A nanobody against the ribosomal silencing factor RsfS

RsfS is a small bacterial protein that binds the large ribosomal subunit and keeps it from joining the small one.

Target sequence: MNNLDIAKAIGKAAQDKKASRLVIQDLRNRSDICDYQVVCSASSDRQTQAICSSIEEYLKKNLQVRPIAIEGKQTGHWILIDYGSVIVHVFLEEIRDYYALEDLWSDADLVHLED

Starting nanobody: QVQLVESGGGLVQAGDSLRLSCAASGRTFKLQVMAWFRQAPGKEREFVAAIDWKGGSTYYADSVRGRFTISKDNAKNTVNLRMNSLKSEDTAIYYCAAGILLLRGFGKDPEPYHYWGQGTQVTVSS

Modelled complex:
Amino acid sequence: MNNLDIAKAIGKAAQDKKASRLVIQDLRNRSDICDYQVVCSASSDRQTQAICSSIEEYLKKNLQVRPIAIEGKQTGHWILIDYGSVIVHVFLEEIRDYYALEDLWSDADLVHLED
Amino acid sequence: QVQLVESGGGLVQAGDSLRLSCAASGRTFKLQVMAWFRQAPGKEREFVAAIDWKGGSTYYADSVRGRFTISKDNAKNTVNLRMNSLKSEDTAIYYCAAGILLLRGFGKDPEPYHYWGQGTQVTVSS
Repeated sequence: MNNLDIAKAIGKAAQDKKASRLVIQDLRNRSDICDYQVVCSASSDRQTQAICSSIEEYLKKNLQVRPIAIEGKQTGHWILIDYGSVIVHVFLEEIRDYYALEDLWSDADLVHLED
Repeated sequence: QVQLVESGGGLVQAGDSLRLSCAASGRTFKLQVMAWFRQAPGKEREFVAAIDWKGGSTYYADSVRGRFTISKDNAKNTVNLRMNSLKSEDTAIYYCAAGILLLRGFGKDPEPYHYWGQGTQVTVSS
């Protein structure tokens, strides 16, 4: 099982909880931090927390993969889920907009989910 | 996978100096920024100082500028906070924090720091 499969599974689990602005970035050869980065948003802290739980449960059940760390879940404003070579960011919409994070990811290659 | 452990806290008198250390372990190659925050009783957690892990640039809260110095030791994966001329208002739990994103202009906010230590108490008595 490769990191691309992990990133795609994360994307699917996030979509199941109606995550918005889902982006999967291929950062291989562009970053030492991770191979793939998954970024998505939600309109409430309860929804960001639900997305985080959906991702955890789906990957545990279907891929037998657990996160190395989950940070920021208590507030639900900016949740980081560390799957090693795959990093997940789940944002409250206004937090993502406040930090203007599109500039940080503007030149990355995108991975597209299949229907 | 990143763990942060603070040390060096304690009880000191006003005017004294104290040095805090934060040891980072695990997959520390991901870190881009490390910082110190503090929380006094009944107050919100506030920014103290940050250091760009790769470039070494430093940033300070106005309340500590000129008295506190943040530094790093790449060989030991540690960040230190040297606190000179301590005041009673510096009494707080001091937290080490780390992030994997260096967000220009936002180093003082807690949200970008996703790894946190458990804190070390600093008490400054008169």

The site on the target spans strand residues including E71, W78, L80 and D82, helical residues including Y98, Y99, L101 and L104, and nearby loops. Numbering runs sequentially along each chain, with no antibody scheme. All structures and binding outcomes here come from computed models, and none is measured. Each design mutates the running best, initially the starting nanobody, which has no reliable pose on the target.

The first design changes D to T at position 109, E to F at 111 and P to L at 112, all in the binder's CDR3 loop and without defined contacts. These mutations are predicted to weaken binding. The pose stays uncertain, so contacts offer no explanation.

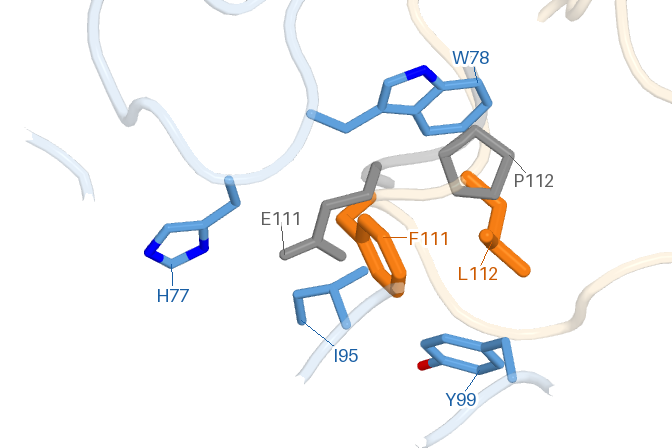
E111F and P112L near target H77, W78, I95 and Y99, with old side chains gray, new ones orange and target residues blue. Only one of the repeated predictions is pictured each time, with dashes for its possible hydrogen bonds; the description keeps to bonds found in a majority of the models.

The next design changes L to P at position 103, D to S at 109 and H to P at 114, again CDR3 residues with no known partners. According to the prediction, the binder becomes worse at holding the target. No dependable pose emerges to show why.

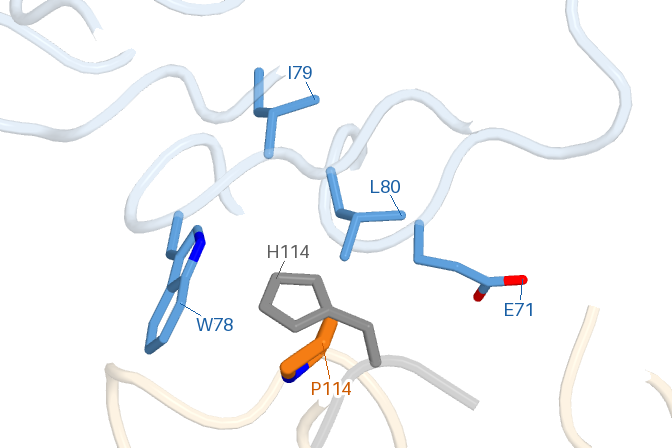
H114P near target E71, W78 and L80.

Another design changes L to I at CDR3 position 101, where the leucine has no established contact. With this mutation, the modeled complex seems far more tightly bound. A credible pose appears, with binder I101 against target L101. Isoleucine branches closer to the backbone, which may steady the loop against this nonpolar surface. This design becomes the running best.

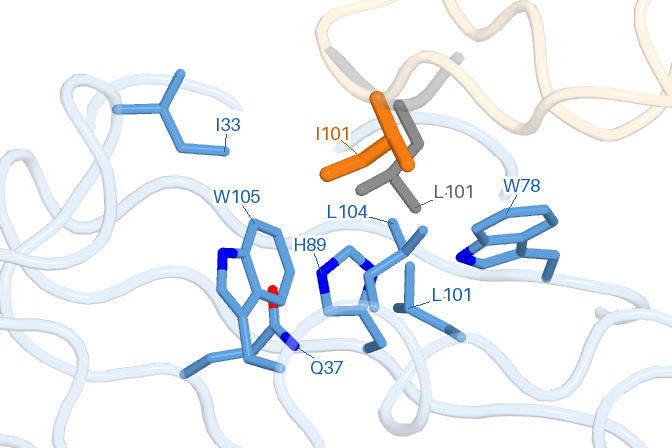
Binder L101I among target W78, H89, L101 and L104.

Next come K to R at position 30 in CDR1, D to E at 109 and P to E at 112. Binder K30 touches target I33, forms a salt bridge with D82 and hydrogen-bonds to the G84 backbone. Binder D109 hydrogen-bonds to target Y99, and P112 rests on W78 and Y99. With these in place, the binder is predicted to underperform the running best badly. The pose dissolves, perhaps because longer charged side chains misplace these contacts.

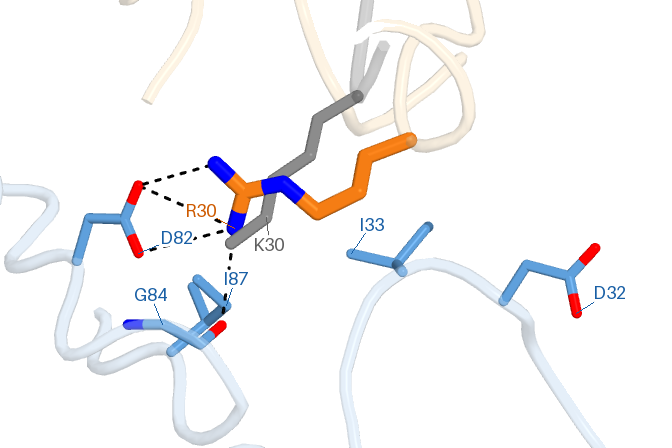
K30R near target I33, D82 and G84.

The following design changes F to L at position 106, H to M at 114 and Y to W at 115. These CDR3 rings lie, respectively, on target Y98 and Y99, on E71, W78 and L80, and on E71. Given these mutations, the variant is expected to fall far short of the running best. No reliable pose survives, possibly because ring-to-ring packing is lost.

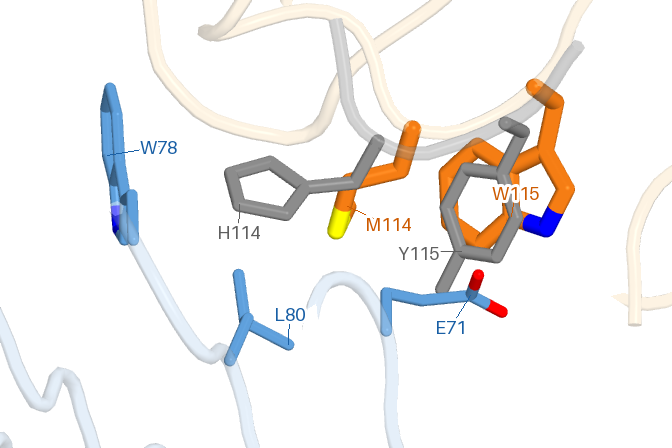
H114M and Y115W near target E71, W78 and L80.

A related design changes F to M at position 106, D to N at 109 and H to D at 114. The old residues contact target Y98 and Y99, Y99, and the patch around E71, respectively. The predicted effect on affinity is strongly detrimental. The pose again becomes uncertain. The same rings are gone, and an aspartate near target E71 may add repulsion.

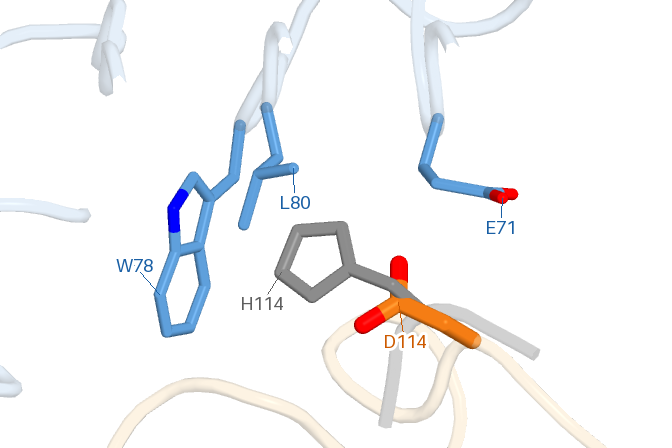
H114D near target E71, W78 and L80.

In the next design, R goes to P at CDR3 position 104, which has no steady contact, and E to L at 111, where the glutamate hydrogen-bonds to target Y99. The pair is predicted to strengthen binding greatly. Binder L111 nestles against target H77, W78, I95 and Y99, while P104 only grazes target L104. Binder R27 also gains a salt bridge with D82, and L103 reaches target L101. Leucine plausibly suits this largely nonpolar patch, and proline may stiffen the loop. Both are carried forward.

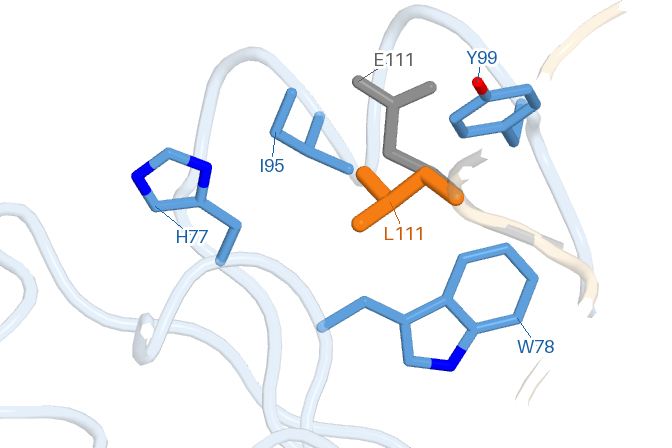
E111L near target H77, W78, I95 and Y99.

Then Q goes to L at position 32 in CDR1, L to Q at 103 and Y to R at 115. Binder Q32 touches target I33, L103 sits among W78, Y99, L101 and L104, and Y115 leans on E71. According to the prediction, the binder holds the target far less well. Its pose is no longer defined. A polar amide in the hydrophobic pocket is a likely, though unisolated, cause.

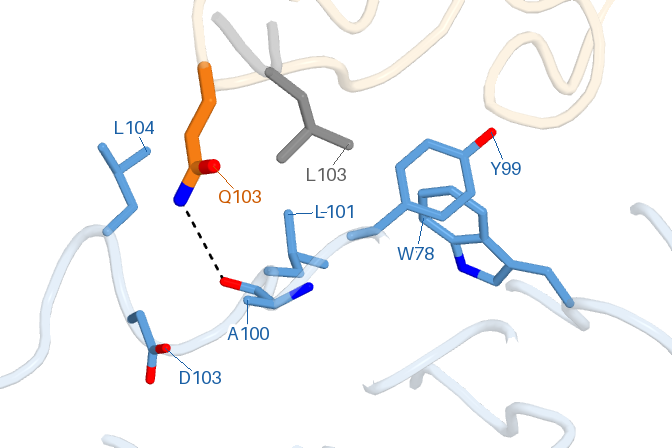
L103Q among target W78, Y99, L101 and L104.

Another design combines R to K at position 27 in CDR1, D to E at 109 and P to E at 112. Binder R27 contacts target I68 and D82, D109 bonds to Y99, and P112 covers W78 and Y99. With these, the modeled complex seems much more loosely bound. Binder K27 finds no steady partner, E109 only brushes Y99, and L111 leaves H77 and I95. Although E112 gains a hydrogen bond to Y99, the loop probably sits less snugly.

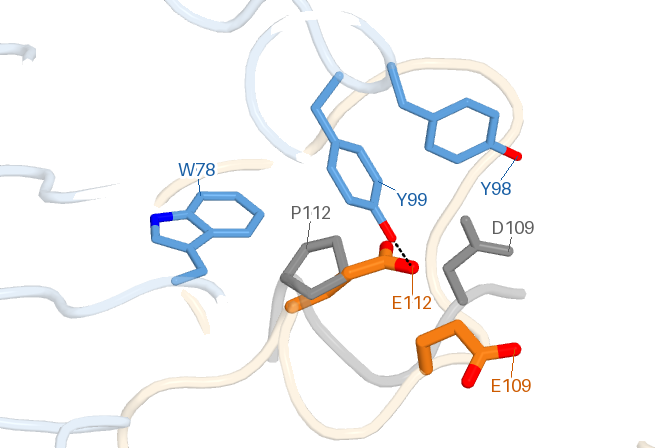
P112E and D109E near target W78, Y98 and Y99.

The next mutation is P to E at CDR3 position 110, where the proline makes no lasting contact. With it in place, the binder is predicted to underperform the running best by a wide margin. The E110 backbone hydrogen-bonds to target Y99, but binder D109 loses that tyrosine and I100 loses target I87. The proline probably serves by shaping the loop for other residues.

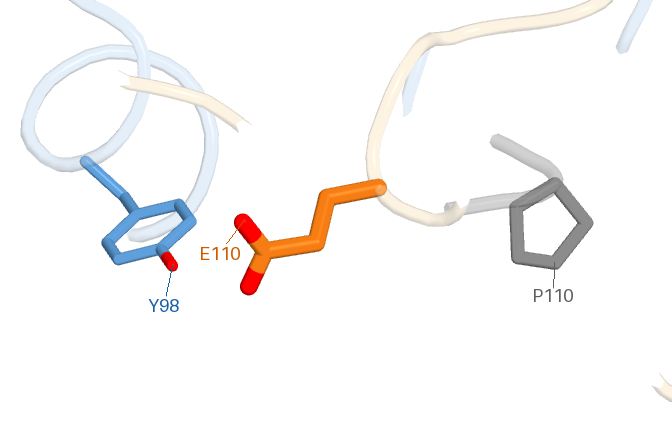
P110E near target Y98, with the old binder overlaid on the new pose.

The following design changes W to L at position 53 in CDR2, K to P at 108 in CDR3 and Y to K at 115. Only the tyrosine has a steady contact, with target E71. Given these mutations, the variant is expected to surpass the running best. Binder K115 forms a salt bridge with E71 and I100 gains target I33, while L53 and P108 stay free. The R27 salt bridge disappears, as does a hydrogen bond from H114 to the target W78 backbone. The new charge pair may help, but so may a stiffer loop. All three are kept.

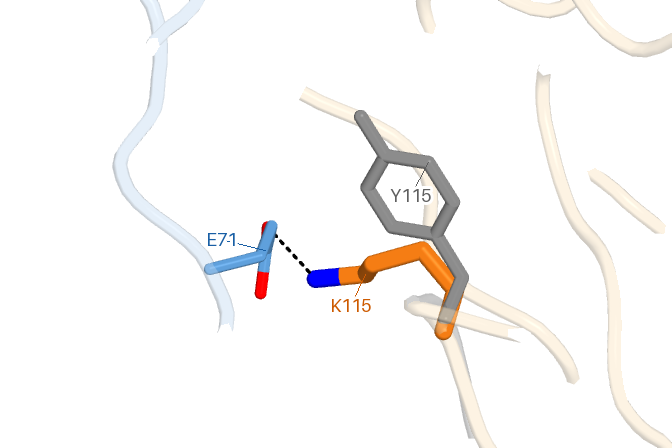
Y115K beside target E71.

Next, I goes to L at CDR3 position 100, P to F at 104 and K to F at 115. Binder I100 packs against target I33, L80 and I87, P104 skims L104, and K115 pairs with E71. The predicted effect on affinity is severely detrimental. Binder L100 retains only L80, F104 has no steady partner, and F115 touches E71 without a charge to offer. Poorer packing and the lost salt bridge may both contribute.

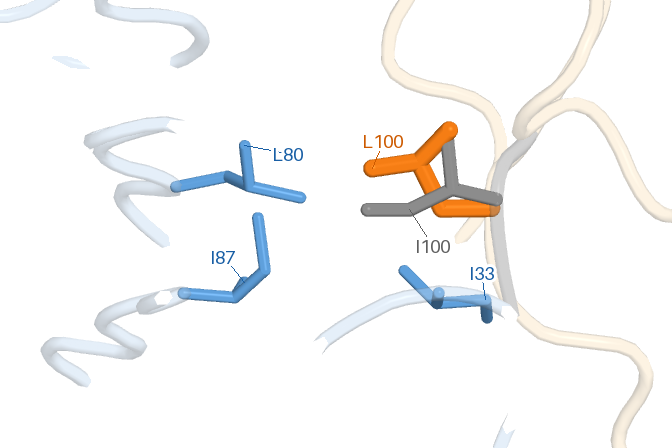
I100L near target I33, L80 and I87.

Another design changes I to N at position 100 and L to A at 103, the residues covering the target's I33 patch and W78 pocket. These mutations are predicted to weaken binding sharply. No trustworthy pose remains, presumably because asparagine is too polar or alanine too small for these greasy surfaces.

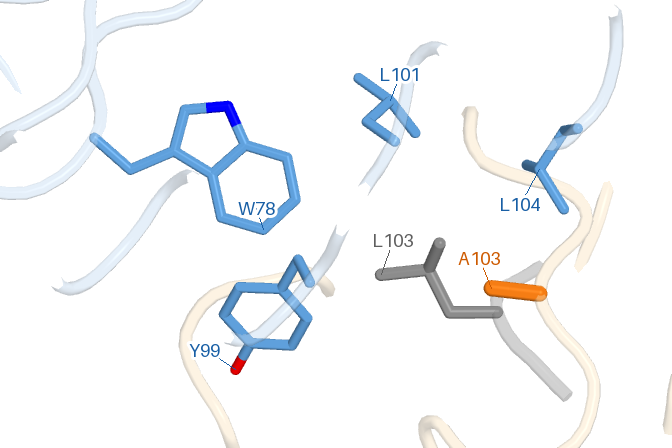
L103A among target W78, Y99, L101 and L104.

Then come I to V at position 101, L to I at 103 and D to Y at 109. Binder I101 lies on target H89 and L101, L103 fills its pocket, and D109 bonds to Y99. According to the prediction, the binder becomes much worse at holding the target. Binder V101 hardly reaches its partners, I103 loses target W78 and L104, and Y109 makes only glancing contact. Hydrophobic character alone seems insufficient without the matching shape.

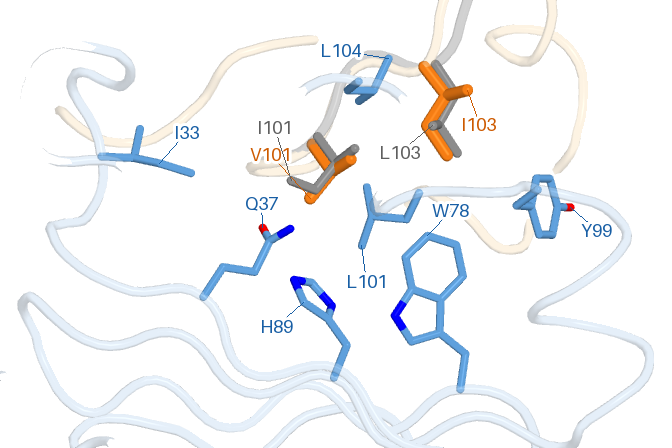
L103I and I101V near target W78, H89, Y99, L101 and L104.

A further design changes only L to F at position 103, which contacts target W78, Y99, L101 and L104. With this mutation, the modeled complex seems more loosely bound. Phenylalanine touches the same residues, so contacts alone do not explain the decline, though its ring may crowd the pocket.

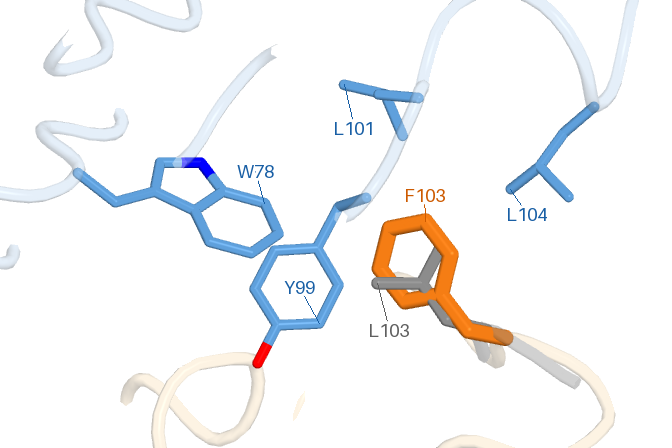
L103F among target W78, Y99, L101 and L104.

The next design reverts L to E at position 111, where leucine now touches target H77, W78 and I95. With glutamate in place, the binder is predicted to underperform the running best. It regains the hydrogen bond to Y99 but abandons the leucine's partners, suggesting that nonpolar packing is worth more here.

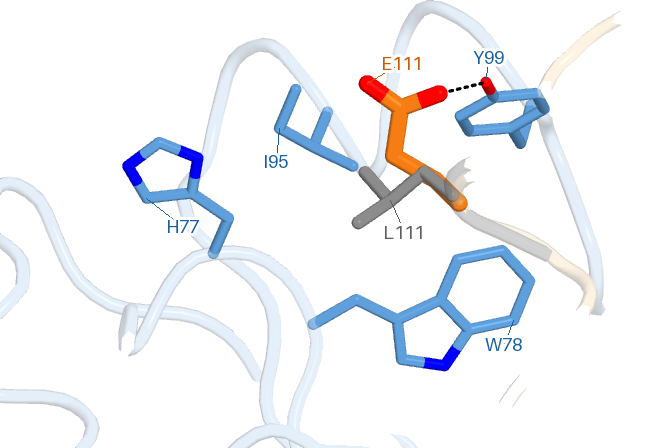
L111E near target H77, W78, I95 and Y99.

The best design overall carries L at 53, I at 101, P at 104 and 108, L at 111 and K at 115. It has a confidently modeled interface and is predicted to bind far better than the starting nanobody.

Final sequence: QVQLVESGGGLVQAGDSLRLSCAASGRTFKLQVMAWFRQAPGKEREFVAAIDLKGGSTYYADSVRGRFTISKDNAKNTVNLRMNSLKSEDTAIYYCAAGIILLPGFGPDPLPYHKWGQGTQVTVSS

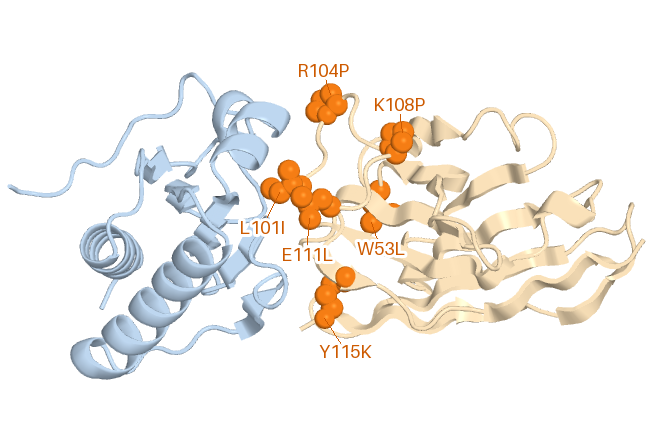
The final complex, with the target pale blue, the binder pale orange and side chains that differ from the start as orange spheres.

For this target, the predictions favor a CDR3 with closely fitted aliphatic side chains: I100 on target I33, L80 and I87, I101 on target H89 and L101, L103 between target W78, Y99, L101 and L104, and L111 on target H77, W78 and I95. Binder F106, P112 and H114 add ring packing, and P110 appears to hold the loop's shape. Around this core, the favored design sets K30 against target D82, K115 against E71 and D109 against Y99, although these choices are never tested alone. The models discourage leucine at 101, phenylalanine at 103 and glutamate at 110 or 111. More tentatively, they discourage small or polar residues in the core, and trading its packing for an extra hydrogen bond.